The starting design is a 118-residue nanobody set against a carrier domain-containing protein from Streptomyces.

Target sequence: MTPPQSLDDDAGDIMATQLAQAWHMTFGTPPDESSNFYEAGGQSIDAARMASAAAQSLPQVEDLDAHLMTSLLNEERWADVVRSGREFIAQSPRDPDLGTAG

Starting nanobody: QVQLQESGGGLVQAGGSLRLSCAGSGRTSSIAFMAWFRQAPGKEREFVSSISSRTGSTVYRDSVKGRFTIARDNAANAVYLQMNSLKPEDTAVYYCAAWDRAILSFYWGQGTQVTVSS

Predicted complex (target, then binder):
């Protein structure tokens, strides 16, 4: 199987889905494009737990939990958190024997 | 258990520089990242910067990007925040933090006061 560019898109979709589920579990409502973590009542520990939960589905992406945690705390809008996460995944090093050959 | 102690705070004039240090003690391989937060009077504690424990990748709050630099010295078990071009709005208590993914909790330092006067 050839690893096309869509594998990065699939990882980004998994990240976004898992992070949205963690958001929903944490705050009781799904995020929308303009949702802000602090306005939803988020605290630093919530961000780290949500990020860790989402990153568990993508163990091949190094430091994803740290990236998502700081994005939740730093970005103003959910859309920006998601975009930043997708960019991080796309820029992450890929070992052909691990991430694409698998 | 991780214990964190900050140092390097003080009074500085606008445009000046300070370097904060965070010395860590205790041992755990489960620390995902180290971070600096700050809290101004009457405001919530806010993220400033982070550095990955594994890769050294860094993230900055937009308002400090280009002025602050987070760095790690693994040999000293320390994290630093170099703060340049300081502004009065940077006045806050600065906290070092370590995220432990195994227990899903932060370790916090006691904080160090940074005061920027005009």
């Amino acid at each position: 199987m050839t690893p096309p560019q869509s594998l990065d898109d699939d990882a980004g979709d998994i990240m976004a889905t898992q992070l949205a589920q963690a958001w929903h579990m944490t705050f009781g409502t799904p995020p929308d494009e303009s949702s802000n973590f602090y306005e939803a009542g988020g605290q630093s520990i919530d961000a780290a737990r949500m990020a860790s939960a989402a990153a568990q589905s993508l163990p091949q992406v190094e430091d994803l939990d740290a990236h998502l945690m700081t994005s939740l705390l730093n970005e103003e809008r959910w859309a920006d958190v998601v975009r930043s996460g997708r960019e991080f995944i796309a820029q992450s090093p890929r070992d052909p024997d691990l991430g694409t050959a698998g | 258990q991780v214990q964190l102690q900050e140092s390097g705070g003080g009074l500085v004039q606008a445009g000046g520089s300070l370097r904060l240090s965070c010395a860590g003690s205790g041992r755990t391989s489960s620390i995902a990242f180290m971070a600096w937060f700050r809290q101004a009077p009457g405001k919530e504690r806010e993220f400033v910067s982070s550095i990955s424990s594994r890769t050294g990748s860094t993230v900055y709050r937009d308002s400090v990007k280009g002025r602050f630099t987070i760095a790690r010295d693994n040999a000293a078990n320390a994290v630093y925040l170099q703060m340049n071009s300081l502004k009065p709005e940077d006045t806050a208590v600065y906290y070092c933090a370590a995220w432990d993914r195994a227990i899903l909790s932060f370790y916090w330092g006691q904080g160090t006061q940074v005061t920027v006067s005009s």

None of these binders has been made or assayed; every structure and every effect on binding is computed. Numbering runs sequentially along each chain, without an antibody scheme.

The nanobody sits on a largely helical face. Its F33 in CDR1, W99 and F106 in CDR3, and framework F37 and F47 cover a patch that includes target S44, I45, A48, A66, M69, T70 and L73. In CDR2, S52, R54 and T55 meet the target's acidic loop at E62 and D63, while V59 touches target T70. R101 in CDR3 forms a salt bridge with target D65.

Each step edits the nanobody and compares the result with the baseline, the best design so far.

## Step 1: F33->W

F33->W yields a binder predicted to grip the target about as firmly as the baseline. The larger CDR1 ring keeps its contacts with target A66 and M69 and also reaches A48. There is room for tryptophan, but the extra reach brings no clear benefit, and the edit is not kept.

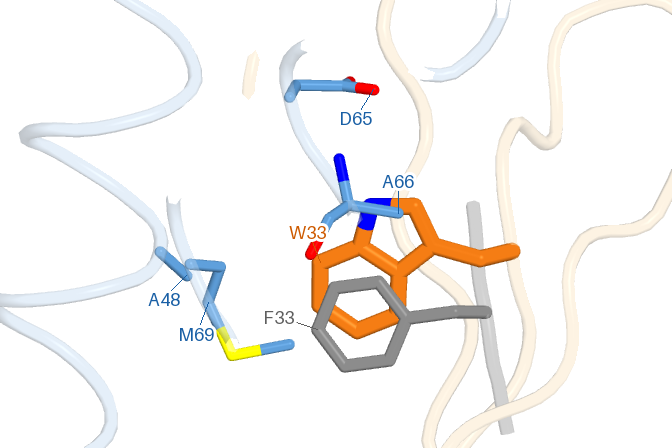
F33->W near target A48, D65, A66 and M69, with the old side chain gray, the new one orange and target residues blue. Each close-up shows one of several predicted models, with close polar atoms joined by dashes; a bond that most other predictions lack is treated as absent in the text.

## Step 2: R54->G

Under R54->G, predicted affinity hardly moves. Arginine in CDR2 forms a salt bridge with target E62, whereas glycine offers a backbone hydrogen bond to target D63. One polar interaction may simply offset the other. The baseline keeps R54.

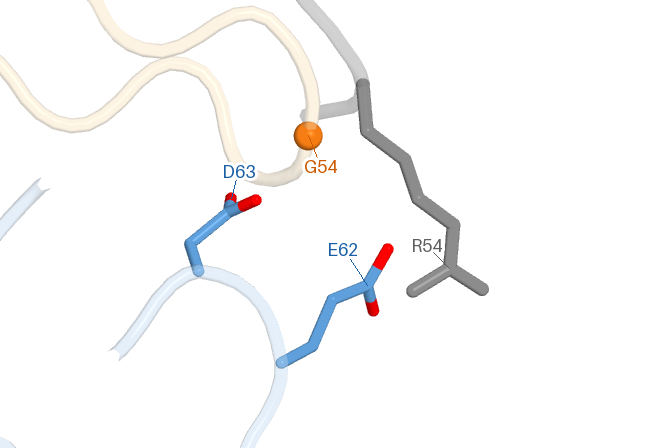
R54->G beside target E62 and D63.

## Step 3: V59->Y

The V59->Y substitution greatly enhances predicted affinity. Valine at this CDR2 position touches only target T70, but tyrosine spreads across A66, H67 and T70. The ring plausibly covers helix surface that valine is too short to reach. Binder T55 also gains contact with target E62, while binder F47 leaves T70. This design becomes the baseline.

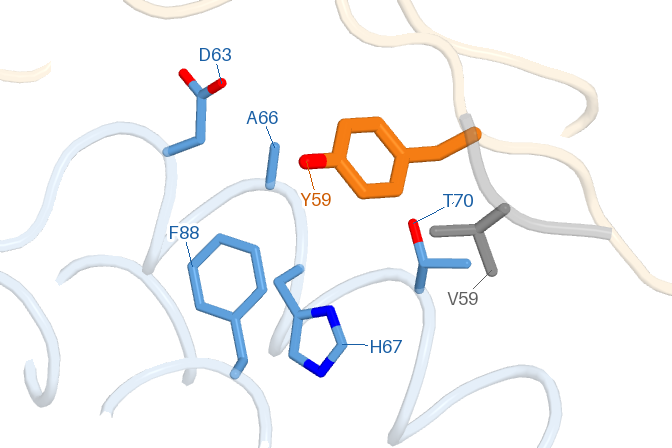
V59->Y among target D63, A66, H67, T70 and F88.

## Step 4: S52->Y

Once S52->Y is in place, the binder is predicted to bind far more loosely. The CDR2 serine hydrogen-bonds to target D63; with tyrosine, the complex cannot be placed reliably. A large ring may be hard to accommodate in this particular CDR2, which already carries Y59. The edit is discarded.

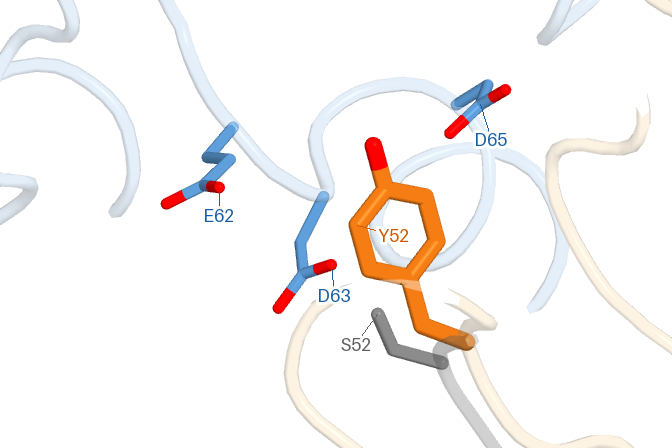
S52->Y near target E62, D63 and D65.

## Step 5: S52->R, T55->S, L104->W

Together, S52->R, T55->S and L104->W yield a binder expected to grip far less firmly. In the baseline, binder S52 and T55 both hydrogen-bond to target D63, and L104 in CDR3 grazes target S52 and Q56. The variant has no dependable pose, so the cause cannot be singled out, although arginine's charge might seem to suit the acidic loop. None of the edits is kept.

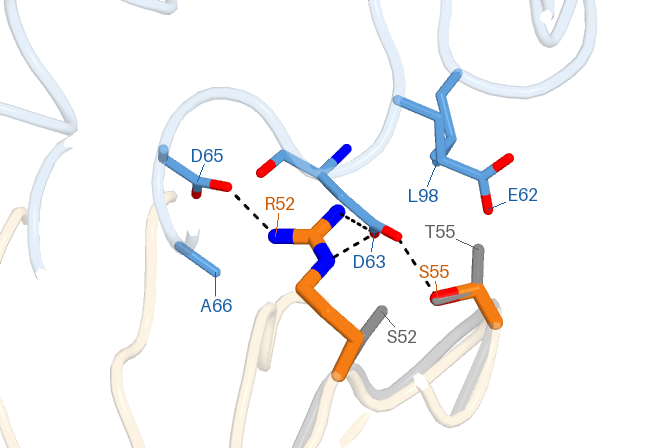
T55->S and S52->R with target E62, D63, D65, A66 and L98.

## Step 6: F33->N, R101->K, F106->L

Under F33->N, R101->K and F106->L, predicted affinity falls. The nanobody takes a different pose: N33 hydrogen-bonds to target T17 instead of covering A66 and M69, and L106 meets target A20 and Q21 instead of A48. K101 finds no lasting partner, so the salt bridge to target D65 is gone. The combination apparently fails to hold the original site, and the baseline stands.

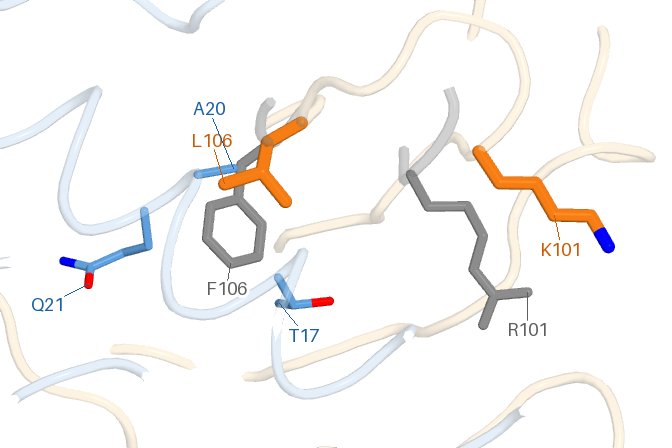
F106->L and R101->K by target T17, A20 and Q21, with the old binder laid onto the new pose.

## Step 7: F33->W, S52->A, F106->L

The combined F33->W, S52->A and F106->L substitutions enhance predicted affinity. W33 adds target A48 to its contacts, A52 rests against target D63 without serine's hydrogen bond, and L106 moves from target A48 to S44 and I45.

The pose shifts, bringing binder F37 onto target L73 and binder F47 onto T70 and N74, though F47 gives up S44 and M69. The nonpolar face may be better seated, but this step cannot divide the credit. All three edits enter the baseline.

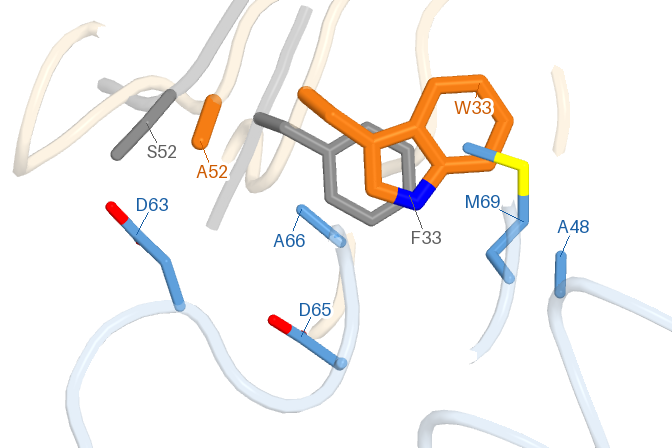
F33->W and S52->A near target A48, D63, D65, A66 and M69.

## Step 8: A52->Y, Y59->V, L106->F

With A52->Y, Y59->V and L106->F in place, the binder is predicted to bind much as before. V59 retains only target T70, but Y52 stretches from target D63 across A66, H67, T70 and F88, taking over the hydrogen bond to H67 from Y59. F106 meets target S44, A48 and M69.

Compare step 4, where tyrosines occupy both 52 and 59. One reading is that this surface has room for one ring, supplied from either position. The baseline is unchanged.

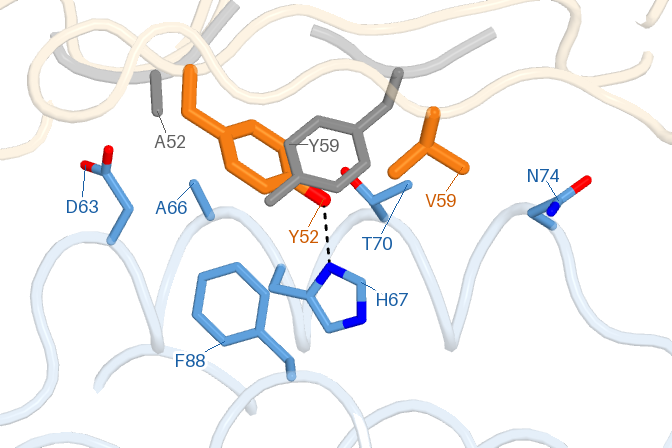
A52->Y and Y59->V among target D63, A66, H67, T70, N74 and F88.

## Step 9: A52->K, R54->S, G56->A

A52->K, R54->S and G56->A yield a binder with a far weaker predicted grip. These CDR2 positions line the target's acidic loop, with A52 against D63, R54 against E62 and G56 just brushing D63. No trustworthy pose emerges. Lysine's length or the loss of a flexible glycine could be responsible, but the effects are inseparable. The set is dropped.

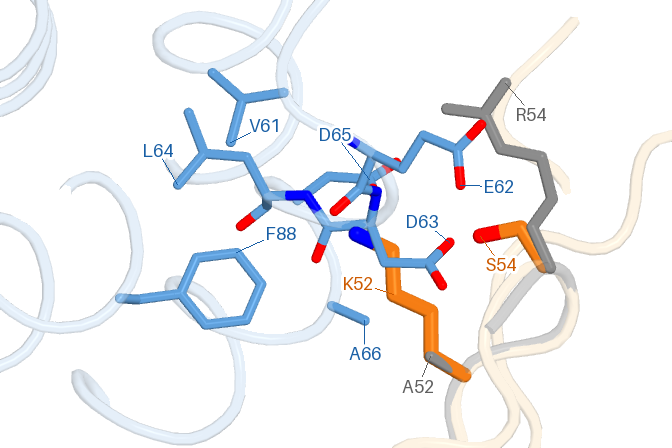
A52->K and R54->S near target V61 through A66 and F88, with the variant laid onto the earlier design's pose.

## Step 10: A52->N

Under A52->N, predicted affinity drops sharply. Alanine lies against target D63, and although asparagine could in principle hydrogen-bond there, the model finds no convincing placement. With Y59 present, position 52 seems to accept only a very small side chain. A52 stays.

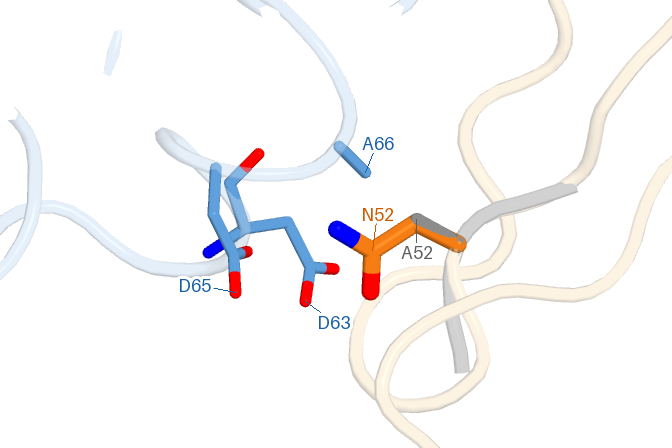
A52->N near target D63, D65 and A66, with the variant laid onto the earlier design's pose.

## Step 11: R54->P

The R54->P substitution greatly reduces predicted affinity. Arginine lies against target E62, while proline only skims E62 and D63, and binder R101 loses a salt bridge to D63. Since glycine is tolerated in step 2, losing arginine is an unlikely explanation. Proline's rigid backbone, which lacks an amide hydrogen, is the likelier problem. It is not kept.

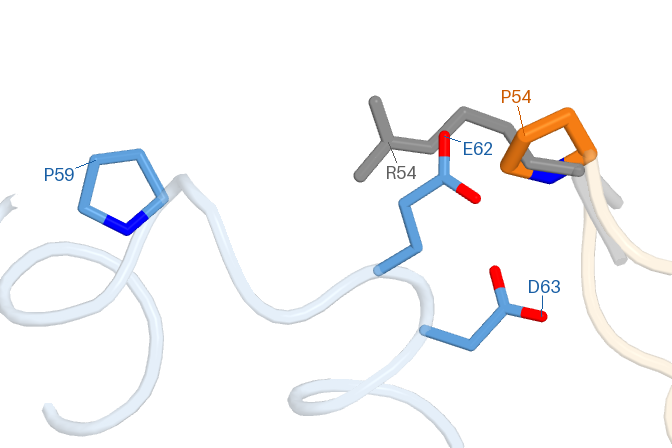
R54->P beside target P59, E62 and D63.

## Step 12: A32->G, W33->L, R101->S

Once A32->G, W33->L and R101->S are made, the binder is expected to hold far more loosely. It takes another pose, with G32 in CDR1 near target D13 and L33 on D13, I14 and T17. S101 has no stable contact to replace the salt bridges to target D63 and D65. As in step 6, losing both the ring at 33 and the arginine at 101 accompanies departure from the site. The baseline stands.

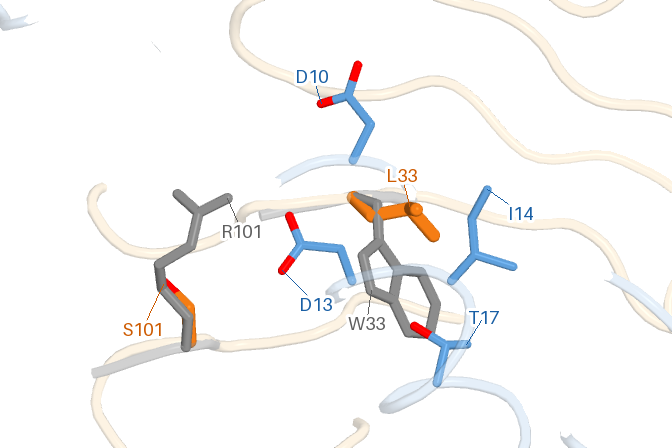
W33->L and R101->S by target D10, D13, I14 and T17, with the old binder laid onto the new pose.

## Step 13: W33->F, Y59->V, L106->F

W33->F, Y59->V and L106->F yield a binder predicted to grip far less firmly. The baseline's contacts here, including target A48, H67 and I45, give way to an uncertain pose. This variant is the starting design with only S52->A, so alanine's usefulness appears to depend on the other edits. The reversions are discarded.

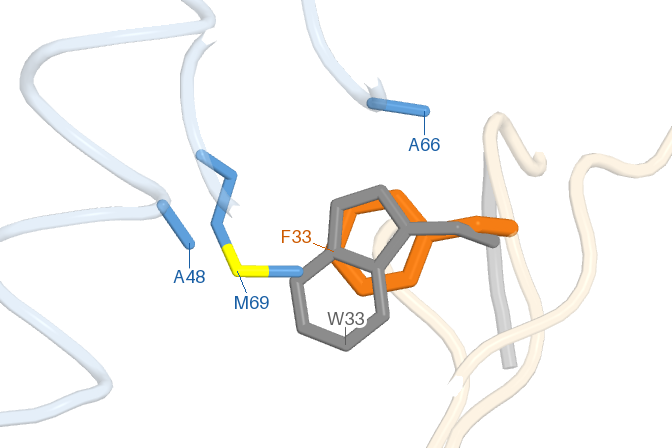
W33->F near target A48, A66 and M69.

## Step 14: A52->V, T55->P, Y59->L

Under A52->V, T55->P and Y59->L, predicted affinity falls steeply, and no reliable pose remains. Proline cannot donate the hydrogen bonds that T55 can offer target D63, leucine cannot make Y59's bond to target H67, and valine adds bulk beside D63. Any of these could contribute, and none is carried forward.

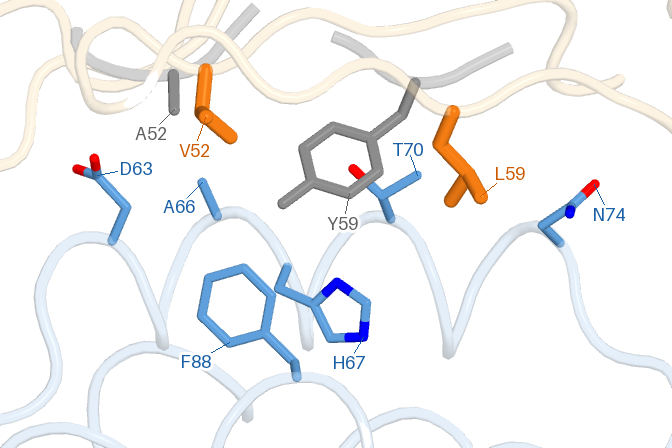
Y59->L and A52->V among target D63, A66, H67, T70, N74 and F88.

## Step 15: L106->S

The L106->S substitution sharply reduces predicted affinity. Leucine in CDR3 nestles against target S44 and I45, and with serine the binder cannot be positioned with confidence. A small polar group probably leaves I45 without its nonpolar partner. L106 stays.

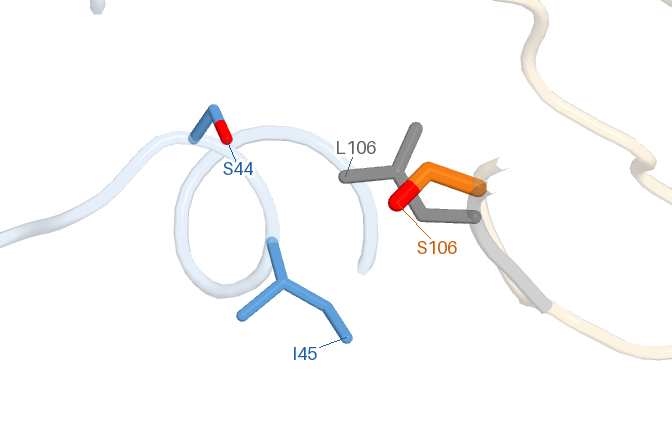
L106->S beside target S44 and I45.

## Step 16: L106->F

With L106->F in place, the binder is predicted to bind more loosely. Phenylalanine keeps target I45 but trades S44 for A48. Binder F47 gains target M69 and loses N74, F37 loses target L73, and T55 loses its backbone bond to target D63. The ring seems to disturb the wider fit. This isolates one edit from step 7 and supports keeping leucine.

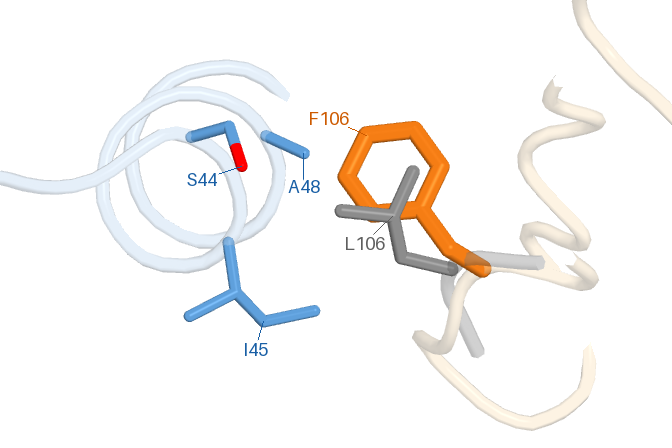
L106->F near target S44, I45 and A48.

## Step 17: L104->A

L104->A yields a binder with about the same predicted grip. This CDR3 leucine only grazes target S52, and alanine makes no persistent contact. Binder W99 also loses its hydrogen bond to that serine, so neither interaction appears essential. The baseline keeps L104.

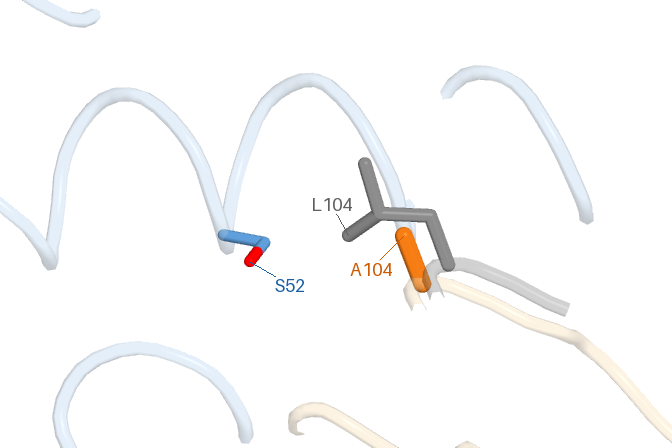
L104->A beside target S52.

## Step 18: R54->G

Under R54->G, predicted affinity rises. Glycine gives up arginine's contact with target E62 and makes a backbone hydrogen bond to target D63. Binder T55 picks up E62, while binder R101 loses its salt bridge to D63.

The same edit is neutral in step 2, where it costs a salt bridge to E62. In this baseline R54 makes no such bridge, so the exchange may be cheaper. G54 joins the baseline.

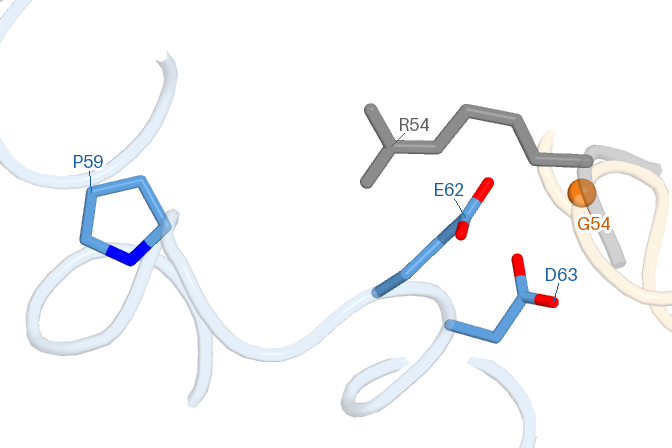
R54->G beside target P59, E62 and D63.

## Step 19: Y59->V

The Y59->V substitution greatly reduces predicted affinity. Valine still touches target T70 but loses both the packing and the hydrogen bond with H67, and binder S50 loses its bond to T70. Unlike in step 8, no tyrosine at 52 can stand in. Y59 stays.

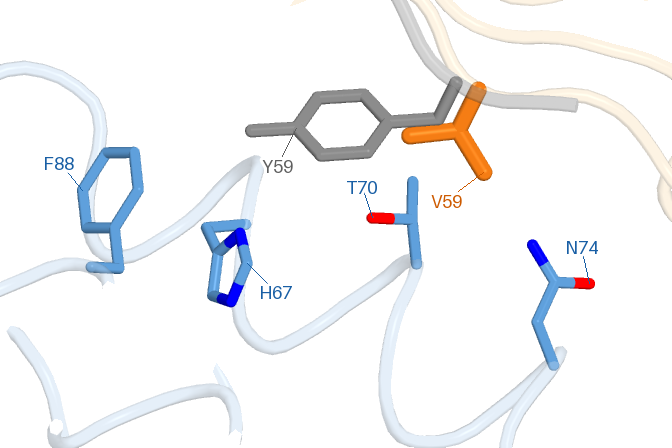
Y59->V among target H67, T70, N74 and F88.

## The final design

The best design overall comes from step 18 and carries F33->W, S52->A, R54->G, V59->Y and F106->L. It is predicted to bind far better than the start, with a confidently modelled interface.

Final nanobody: QVQLQESGGGLVQAGGSLRLSCAGSGRTSSIAWMAWFRQAPGKEREFVSSIASGTGSTYYRDSVKGRFTIARDNAANAVYLQMNSLKPEDTAVYYCAAWDRAILSLYWGQGTQVTVSS

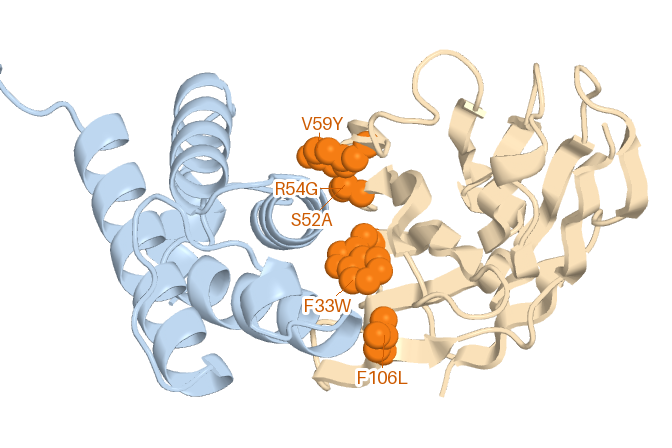
The whole final complex, with the target pale blue, the binder pale orange and side chains that differ from the start as orange spheres.

## What this target wants

Most clearly, the predictions favor a tyrosine over target H67 and T70. Binder position 59 supplies it best among the designs tried, although 52 can stand in when 59 is valine.

On the neighbouring helical patch, they favor a nonpolar face: an aromatic residue at binder 33 over target A48, A66 and M69, and leucine at binder 106 against target S44 and I45. Binder F37, F47 and W99 complete this face, though none is varied here.

At the acidic loop, they favor a compact CDR2, with alanine at 52, glycine at 54 and T55 hydrogen-bonding to target D63. Binder R101 pairs with target D65 and looks worth keeping, though it is never edited alone. Binder L104 matters little.

The predictions argue against proline at 54, a small polar residue at 106, anything larger than serine at 52 alongside Y59, and removing the ring at 33 together with the arginine at 101.